Side chains at the interface of a minibinder and antibiotic biosynthesis monooxygenase

The surface this minibinder covers on antibiotic biosynthesis monooxygenase is formed by a helix, a long loop and a patch of strand between them. Leucines, valines and prolines mix there with polar side chains and exposed backbone. The binder has 75 residues and meets this surface with three helices and a connecting loop.

Target sequence: MGDGFRGCARPIHSHDPELGMIRSLLRMKVKPGRERAFAALFEERQIPERAMAIPGCLSVELSIIDAGEILSTALWASPEAYQGWLNSPGRVDDIAALLPLLANVPDAVSPSEICEILLTSSQPVSGD

Starting binder sequence: SLKKEIKEFFDMLLKTNDKDHAMMLFAFIVARFKEYGGPGAKLATEIYNYVAKNSEKMTVDDVKEQAKKIVDELQ

Folding the sequences together gives this model.
Amino acid sequence: MGDGFRGCARPIHSHDPELGMIRSLLRMKVKPGRERAFAALFEERQIPERAMAIPGCLSVELSIIDAGEILSTALWASPEAYQGWLNSPGRVDDIAALLPLLANVPDAVSPSEICEILLTSSQPVSGD
Amino acid sequence: SLKKEIKEFFDMLLKTNDKDHAMMLFAFIVARFKEYGGPGAKLATEIYNYVAKNSEKMTVDDVKEQAKKIVDELQ
């Protein structure tokens, strides 16, 4: 770890079998003013915790992009880990529970976007 | 109108190849159809339960087929 804990000395190419991390992104339009209610329900249903329980899920975040727009993201050790989440039980029920808070338009949800991680850098937070 | 909204969700569902996106659009269709009411609400509930139970085994095309059964009741 330490201050010098940076990524690899050279870039990791997208087809390298040892590097297979992906980031999933899901954009959602919520009803104006309901962004924090959406986040509270997301948390109440333990969606981040259930995703983190999938082997290979490295992190989960829910963030507000702008008024009425939420971004759900997760980092996965492999495409197979992400596929495990997609195939997990309860996802349709999660969607149904969140629907009253989503905007009533067909583009309120977008297709998931998948980003292959080509390089990364991080800095440890003080204290452990 | 509600009927128009359901058809718009279905049109988007027919275009996607992303299973998670398809599941979300399917859930919208069911929810809106149940608000629309009538005898089709019972069918929508039955199809929803089938999809929820089998979702991990279903393809995007399977989801589209189940949604079509619901949307056809708008006629």

All structures and binding changes described here are predictions from a computational model, not experimental observations. Each candidate is made from, and compared with, the best design so far, called the parent sequence. Mutations are always in the binder.

1. Methionine 24 to glutamine and alanine 27 to methionine, both in helix 2, together lower predicted affinity. In the parent sequence, Met24 rests against the target's Leu26, Ile95 and Val109, and Ala27 against Ile95. The candidate cannot be placed reliably on the target. A polar amide among hydrophobic residues or crowding at position 27 could be responsible, but the pair does not separate these effects.

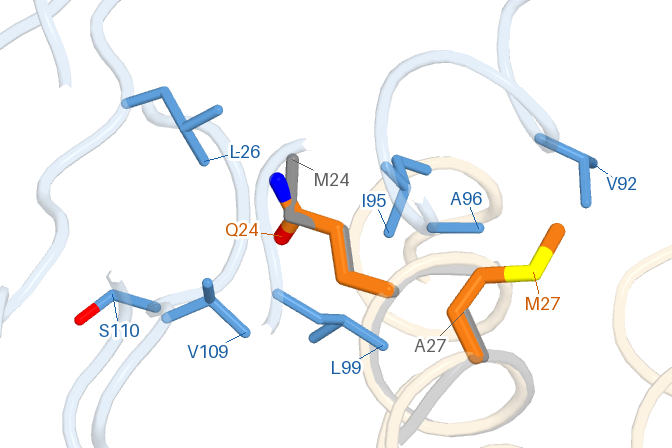
Methionine 24 to glutamine and alanine 27 to methionine, overlaid on the parent's pose, with old side chains in gray, new ones in orange and target residues, including Leu26, Ile95 and Val109, in blue. Throughout, dashed lines are the polar contacts of just the one model drawn; the text goes by what most predictions agree on, which may be fewer bonds.

2. Histidine 21 to valine, in helix 2, is disfavored by the calculation. The histidine hydrogen-bonds to the backbone of target Val109 and lies along the loop from Val109 to Pro111. Valine's side chain cannot make that bond, which may be why no dependable binding geometry emerges.

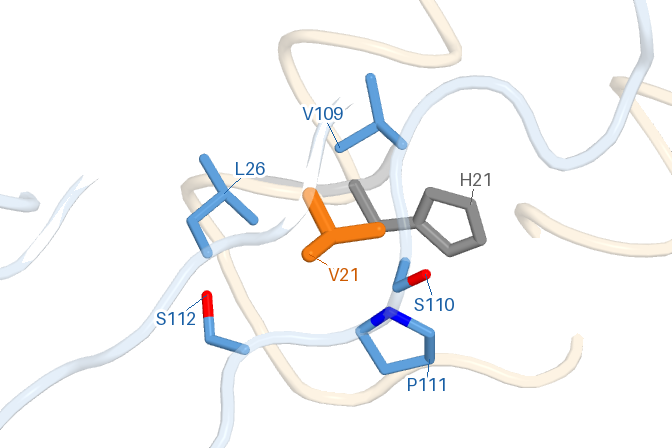
Histidine 21 to valine beside target Val109, Ser110 and Pro111.

3. With arginine 32 to glutamine in helix 2 and tyrosine 48 to phenylalanine in helix 3, predicted affinity increases, and both mutations are kept. Where the arginine leans on target Asn104, glutamine forms a hydrogen bond to it. Phenylalanine gives up tyrosine's hydrogen bond to target Asp93 but keeps its ring against Val92 and Ala96. The hydroxyl appears dispensable here, though neither mutation can take the credit alone.

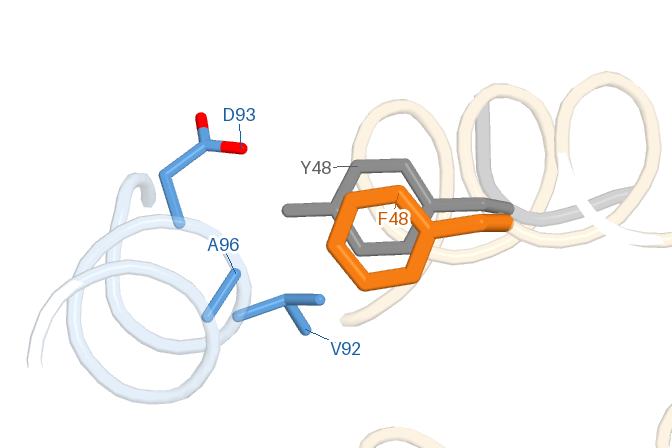
Tyrosine 48 to phenylalanine beside target Val92, Asp93 and Ala96.

4. Methionine 24 to phenylalanine comes out far ahead in the prediction and joins the parent sequence. In the current parent, methionine touches target Ile95 and Val109. The ring keeps these partners and also reaches Leu26 and Leu102, so it probably fills the hydrophobic space between the target's helix and loop more completely. Nearby, binder Phe28 gains contact with target Ala108, while binder His21 loses its packing against Val109.

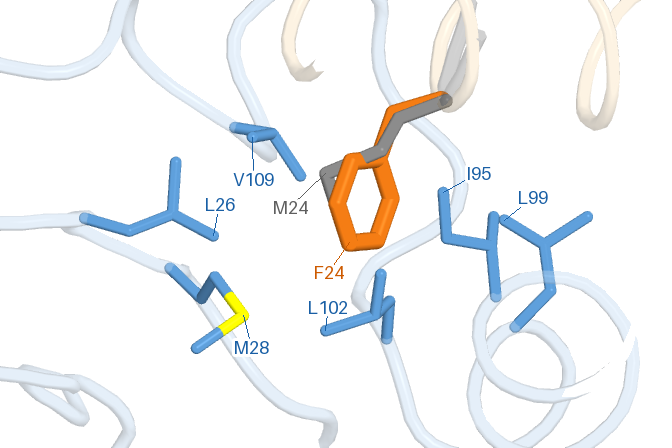
Methionine 24 to phenylalanine among target Leu26, Ile95, Leu102 and Val109.

5. Glutamate 56 to proline, in helix 3, is favored by the calculation and carried forward. Proline retains the contact with target Asn87 and adds Pro89. Elsewhere, binder Asp20 now meets target Leu86, and binder Phe24 meets target Met28. Proline often disrupts helices, but here its compact ring seems to suit the facing loop.

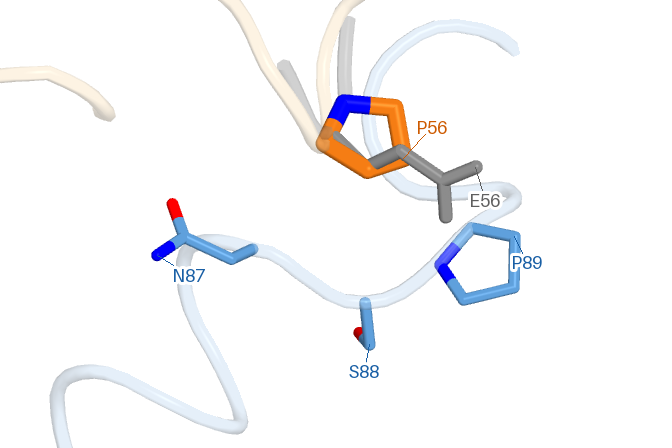
Glutamate 56 to proline beside target Asn87, Ser88 and Pro89.

6. For phenylalanine 9 to isoleucine, in helix 1, predicted affinity is lower. The ring spans target Val105 and Pro106, whereas isoleucine touches only Pro106, suggesting that it lacks the reach to cover this stretch of loop. Binder Ala27 also loses a contact with target Leu99.

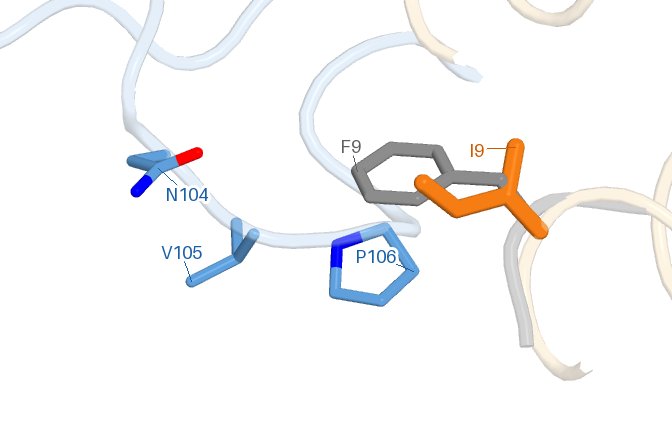
Phenylalanine 9 to isoleucine beside target Val105 and Pro106.

7. Alanine 31 to glutamine, in helix 2, leaves predicted affinity about the same, so alanine stays. The longer side chain settles against target Leu99, which alanine only grazes, while binder Asp20 loses touch with target Leu86. A new contact does not necessarily bring a net gain.

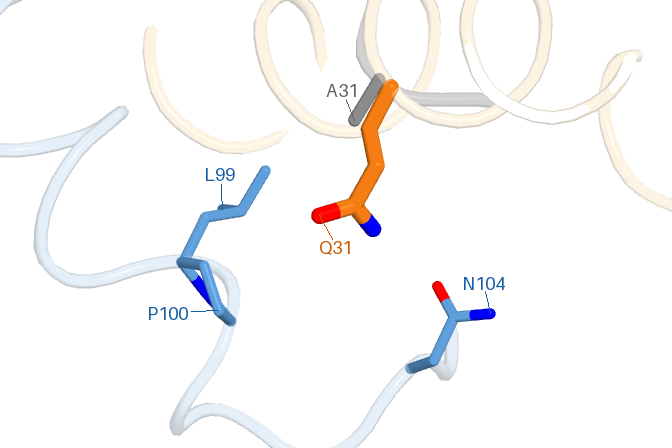
Alanine 31 to glutamine near target Leu99, Pro100 and Asn104.

8. Histidine 21 to valine, now tried in the updated parent sequence, comes out behind in the prediction. This time there is a pose to inspect: valine touches target Val109 and Pro111 but loses Ser110 and the backbone hydrogen bond. Other contacts shift, with binder Asp20 gaining a hydrogen bond to target Ser112 and binder Lys19 losing one to Asn87. Hydrophobic contact apparently cannot replace what histidine supplies.

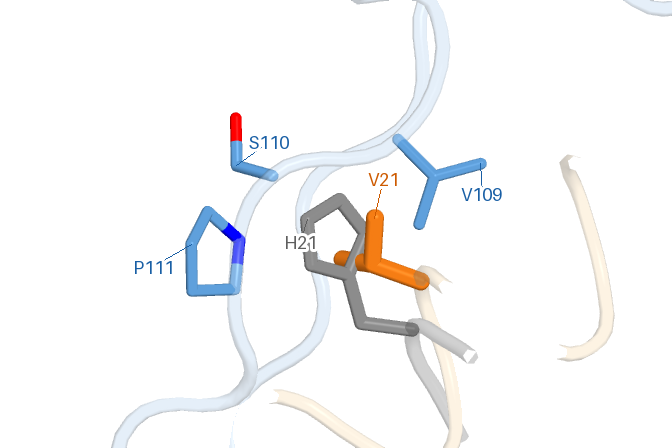
Histidine 21 to valine against target Val109, Ser110 and Pro111.

9. Changing phenylalanine 28 to methionine in helix 2 decreases predicted affinity. The ring touches target Leu99, Leu102 and Ala108, and methionine retains only Leu99. Binder Phe24 also parts from the target's Met28. A broad, rigid ring probably bridges the target's helix and loop better than a flexible chain.

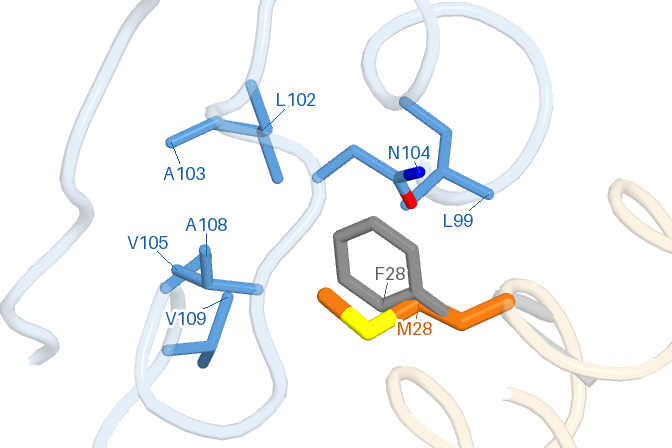
Phenylalanine 28 to methionine among target Leu99, Leu102 and Ala108.

10. Aspartate 18 to leucine, in the loop before helix 2, is strongly disfavored by the calculation. Aspartate sits against target Pro111 and Ser112, hydrogen-bonding to both the backbone and the side chain of the serine. Leucine is similar in size but has no polar group, and the candidate's placement becomes uncertain. Losing those bonds is the likely cause.

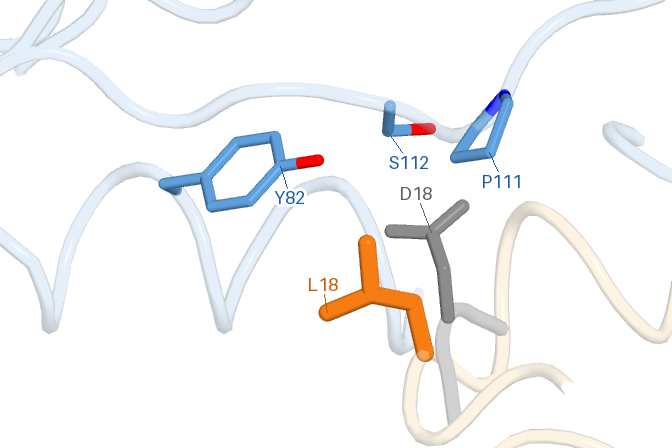
Aspartate 18 to leucine near target Tyr82, Pro111 and Ser112.

11. Glutamate 8 to phenylalanine in helix 1, combined with valine 51 to methionine in helix 3, gives much lower predicted affinity. The new ring lies against target Pro106, which glutamate hardly reaches, and position 51 only brushes target Val92 with either side chain. Binder Lys19, Asp20 and Phe24 lose contact with target Asn87, Leu86 and Met28, respectively. These changes do not readily explain so large a drop, and neither mutation can be singled out.

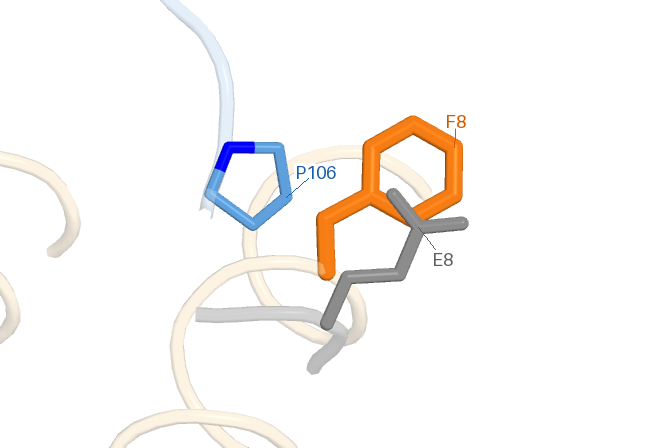
Glutamate 8 to phenylalanine beside target Pro106.

12. Glutamine 32 to lysine comes out roughly level in the prediction and is not adopted. Both side chains hydrogen-bond to target Asn104, suggesting that either a neutral or a charged donor can serve. Binder Lys19 and Asp20 lose their contacts with target Asn87 and Leu86 at no evident cost.

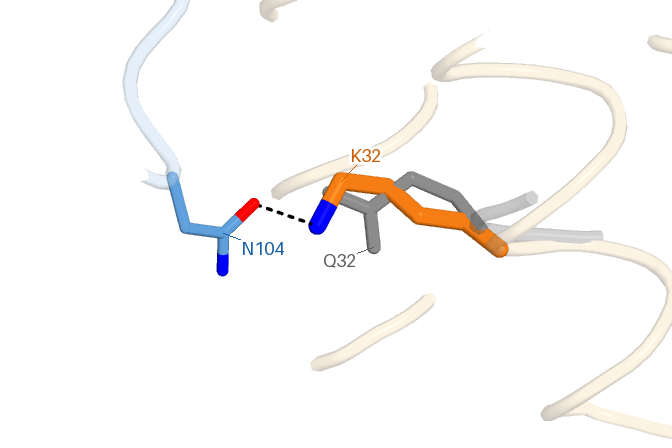
Glutamine 32 to lysine beside target Asn104.

13. Phenylalanine 24 to isoleucine with alanine 27 to leucine is disfavored by the calculation. Isoleucine keeps target Ile95 and Val109 but no longer reaches Leu26, Met28 or Leu102. Leucine extends position 27's contacts from target Leu99 to Val92, Ile95 and Ala96 as well. Losing the ring may outweigh that gain, or leucine may itself be too bulky.

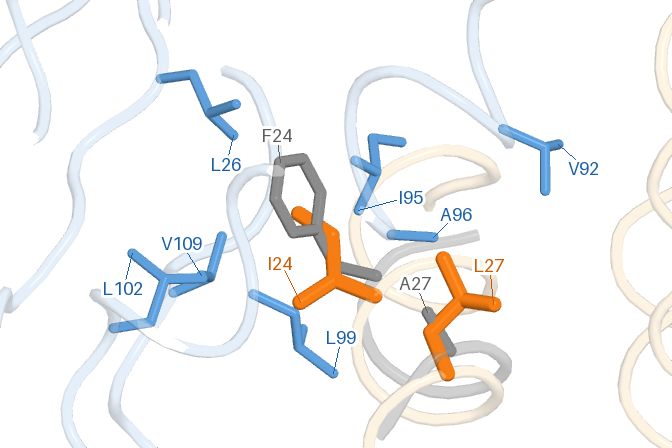
Phenylalanine 24 to isoleucine and alanine 27 to leucine among target Leu26, Ile95, Leu99 and Val109.

14. Pairing phenylalanine 9 to isoleucine with aspartate 20 to glutamate leaves predicted affinity essentially unchanged, and the parent sequence stands. Isoleucine again loses target Val105. In helix 2, glutamate keeps the salt bridge to target Arg91 and the contact with Leu86, while reaching Leu26 and hydrogen-bonding to Ser112. Because the isoleucine alone is disfavored in candidate 6, the longer acid probably compensates for it.

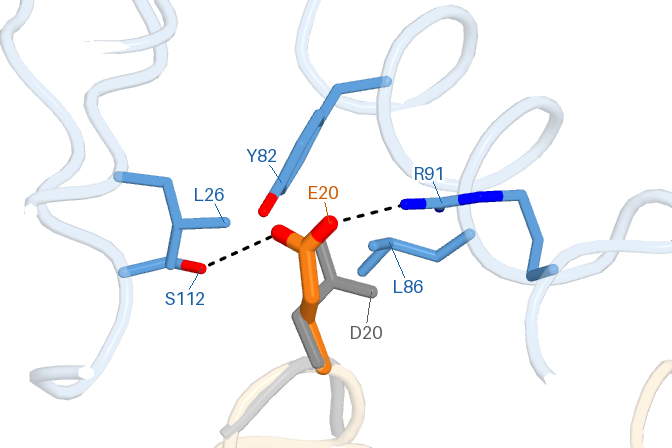
Aspartate 20 to glutamate among target Leu26, Leu86, Arg91 and Ser112.

15. With histidine 21 to isoleucine, predicted affinity decreases sharply. The model finds no convincing arrangement for the complex, so new contacts cannot be read. Like valine, isoleucine is branched and nonpolar, and its side chain cannot bond to the backbone of target Val109, which plausibly contributes to the loss.

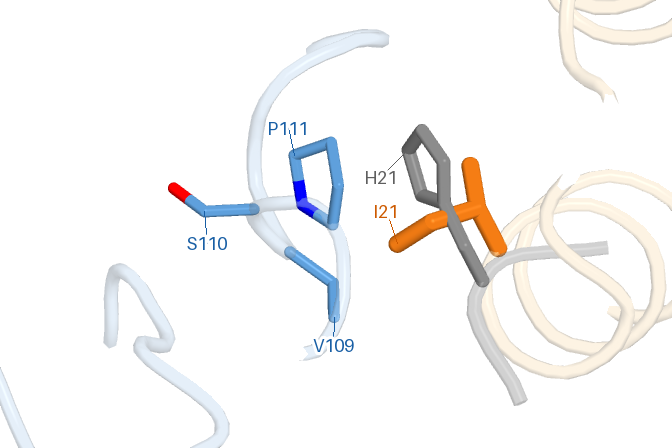
Histidine 21 to isoleucine beside target Val109, Ser110 and Pro111.

16. Alanine 27 to valine gives higher predicted affinity and enters the parent sequence. Alanine touches only target Leu99, while valine also meets Ile95 and Ala96. A modest increase in hydrophobic bulk seems to fill space against the target's helix without disturbing other contacts.

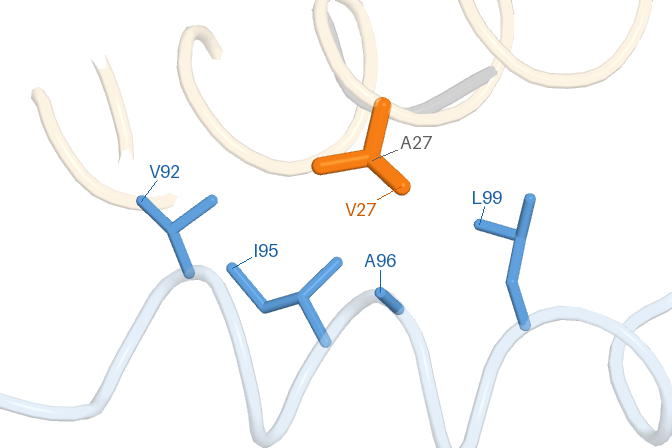
Alanine 27 to valine beside target Ile95, Ala96 and Leu99.

17. Histidine 21 to serine plus phenylalanine 24 to leucine comes out far behind in the prediction, with no trustworthy pose. Serine may be too short to reproduce histidine's bond to target Val109, and leucine may underfill the space lined by target Leu26, Met28, Ile95, Leu102 and Val109. Their separate contributions are unknown.

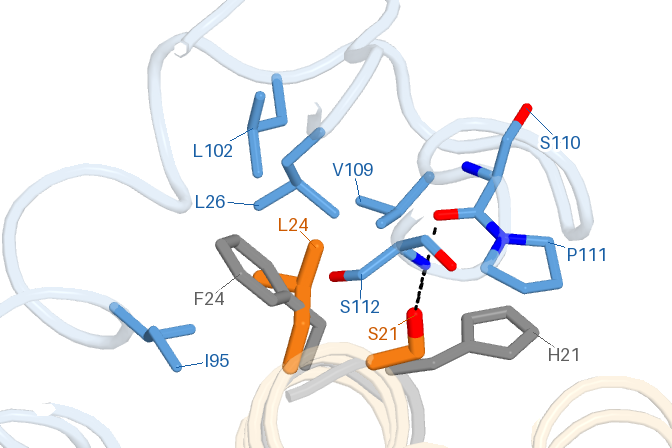
Histidine 21 to serine and phenylalanine 24 to leucine near target Leu26, Ile95, Val109 and Pro111.

The best design overall is candidate 16, which carries methionine 24 to phenylalanine, alanine 27 to valine, arginine 32 to glutamine, tyrosine 48 to phenylalanine and glutamate 56 to proline. Its predicted affinity is far higher than that of the starting binder, and its interface is modelled with confidence.

Final binder sequence: SLKKEIKEFFDMLLKTNDKDHAMFLFVFIVAQFKEYGGPGAKLATEIFNYVAKNSPKMTVDDVKEQAKKIVDELQ

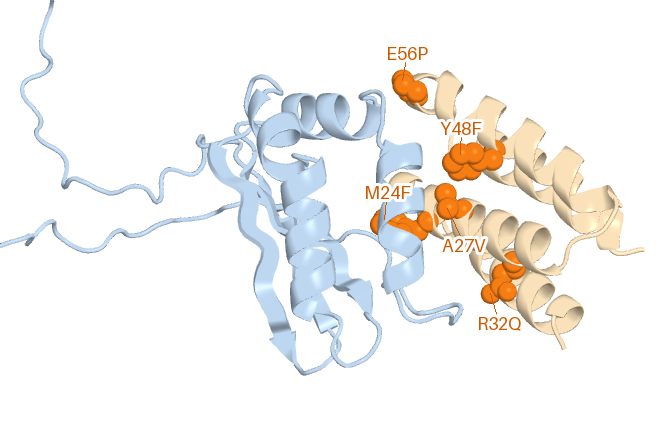
The final complex, with the target in pale blue, the binder in pale orange and side chains that differ from the start as orange spheres.

Against this target, the predictions favor a hydrophobic center on binder helix 2. Phenylalanine at position 24 reaches the target's strand residues, phenylalanine at 28 bridges its helix and loop, and valine at 27 fits against its helix. Around that center, they favor phenylalanine at 9 over target Val105 and Pro106, and proline at 56 beside target Asn87 and Pro89. Phe48 and Gln32 in the binder are favored as a pair, and lysine does about as well at 32.

The predictions also favor polar partners for the far end of the target's loop: binder His21 for the backbone of Val109, and binder Asp18 for Ser112. An acid at 20 pairs with target Arg91, and glutamate may be useful there. The changes to avoid are aliphatic replacements at 18 or 21 and, taken alone, smaller side chains in place of the rings at 9 or 28. The same caution probably applies to the ring at 24, although it is only ever replaced alongside another mutation.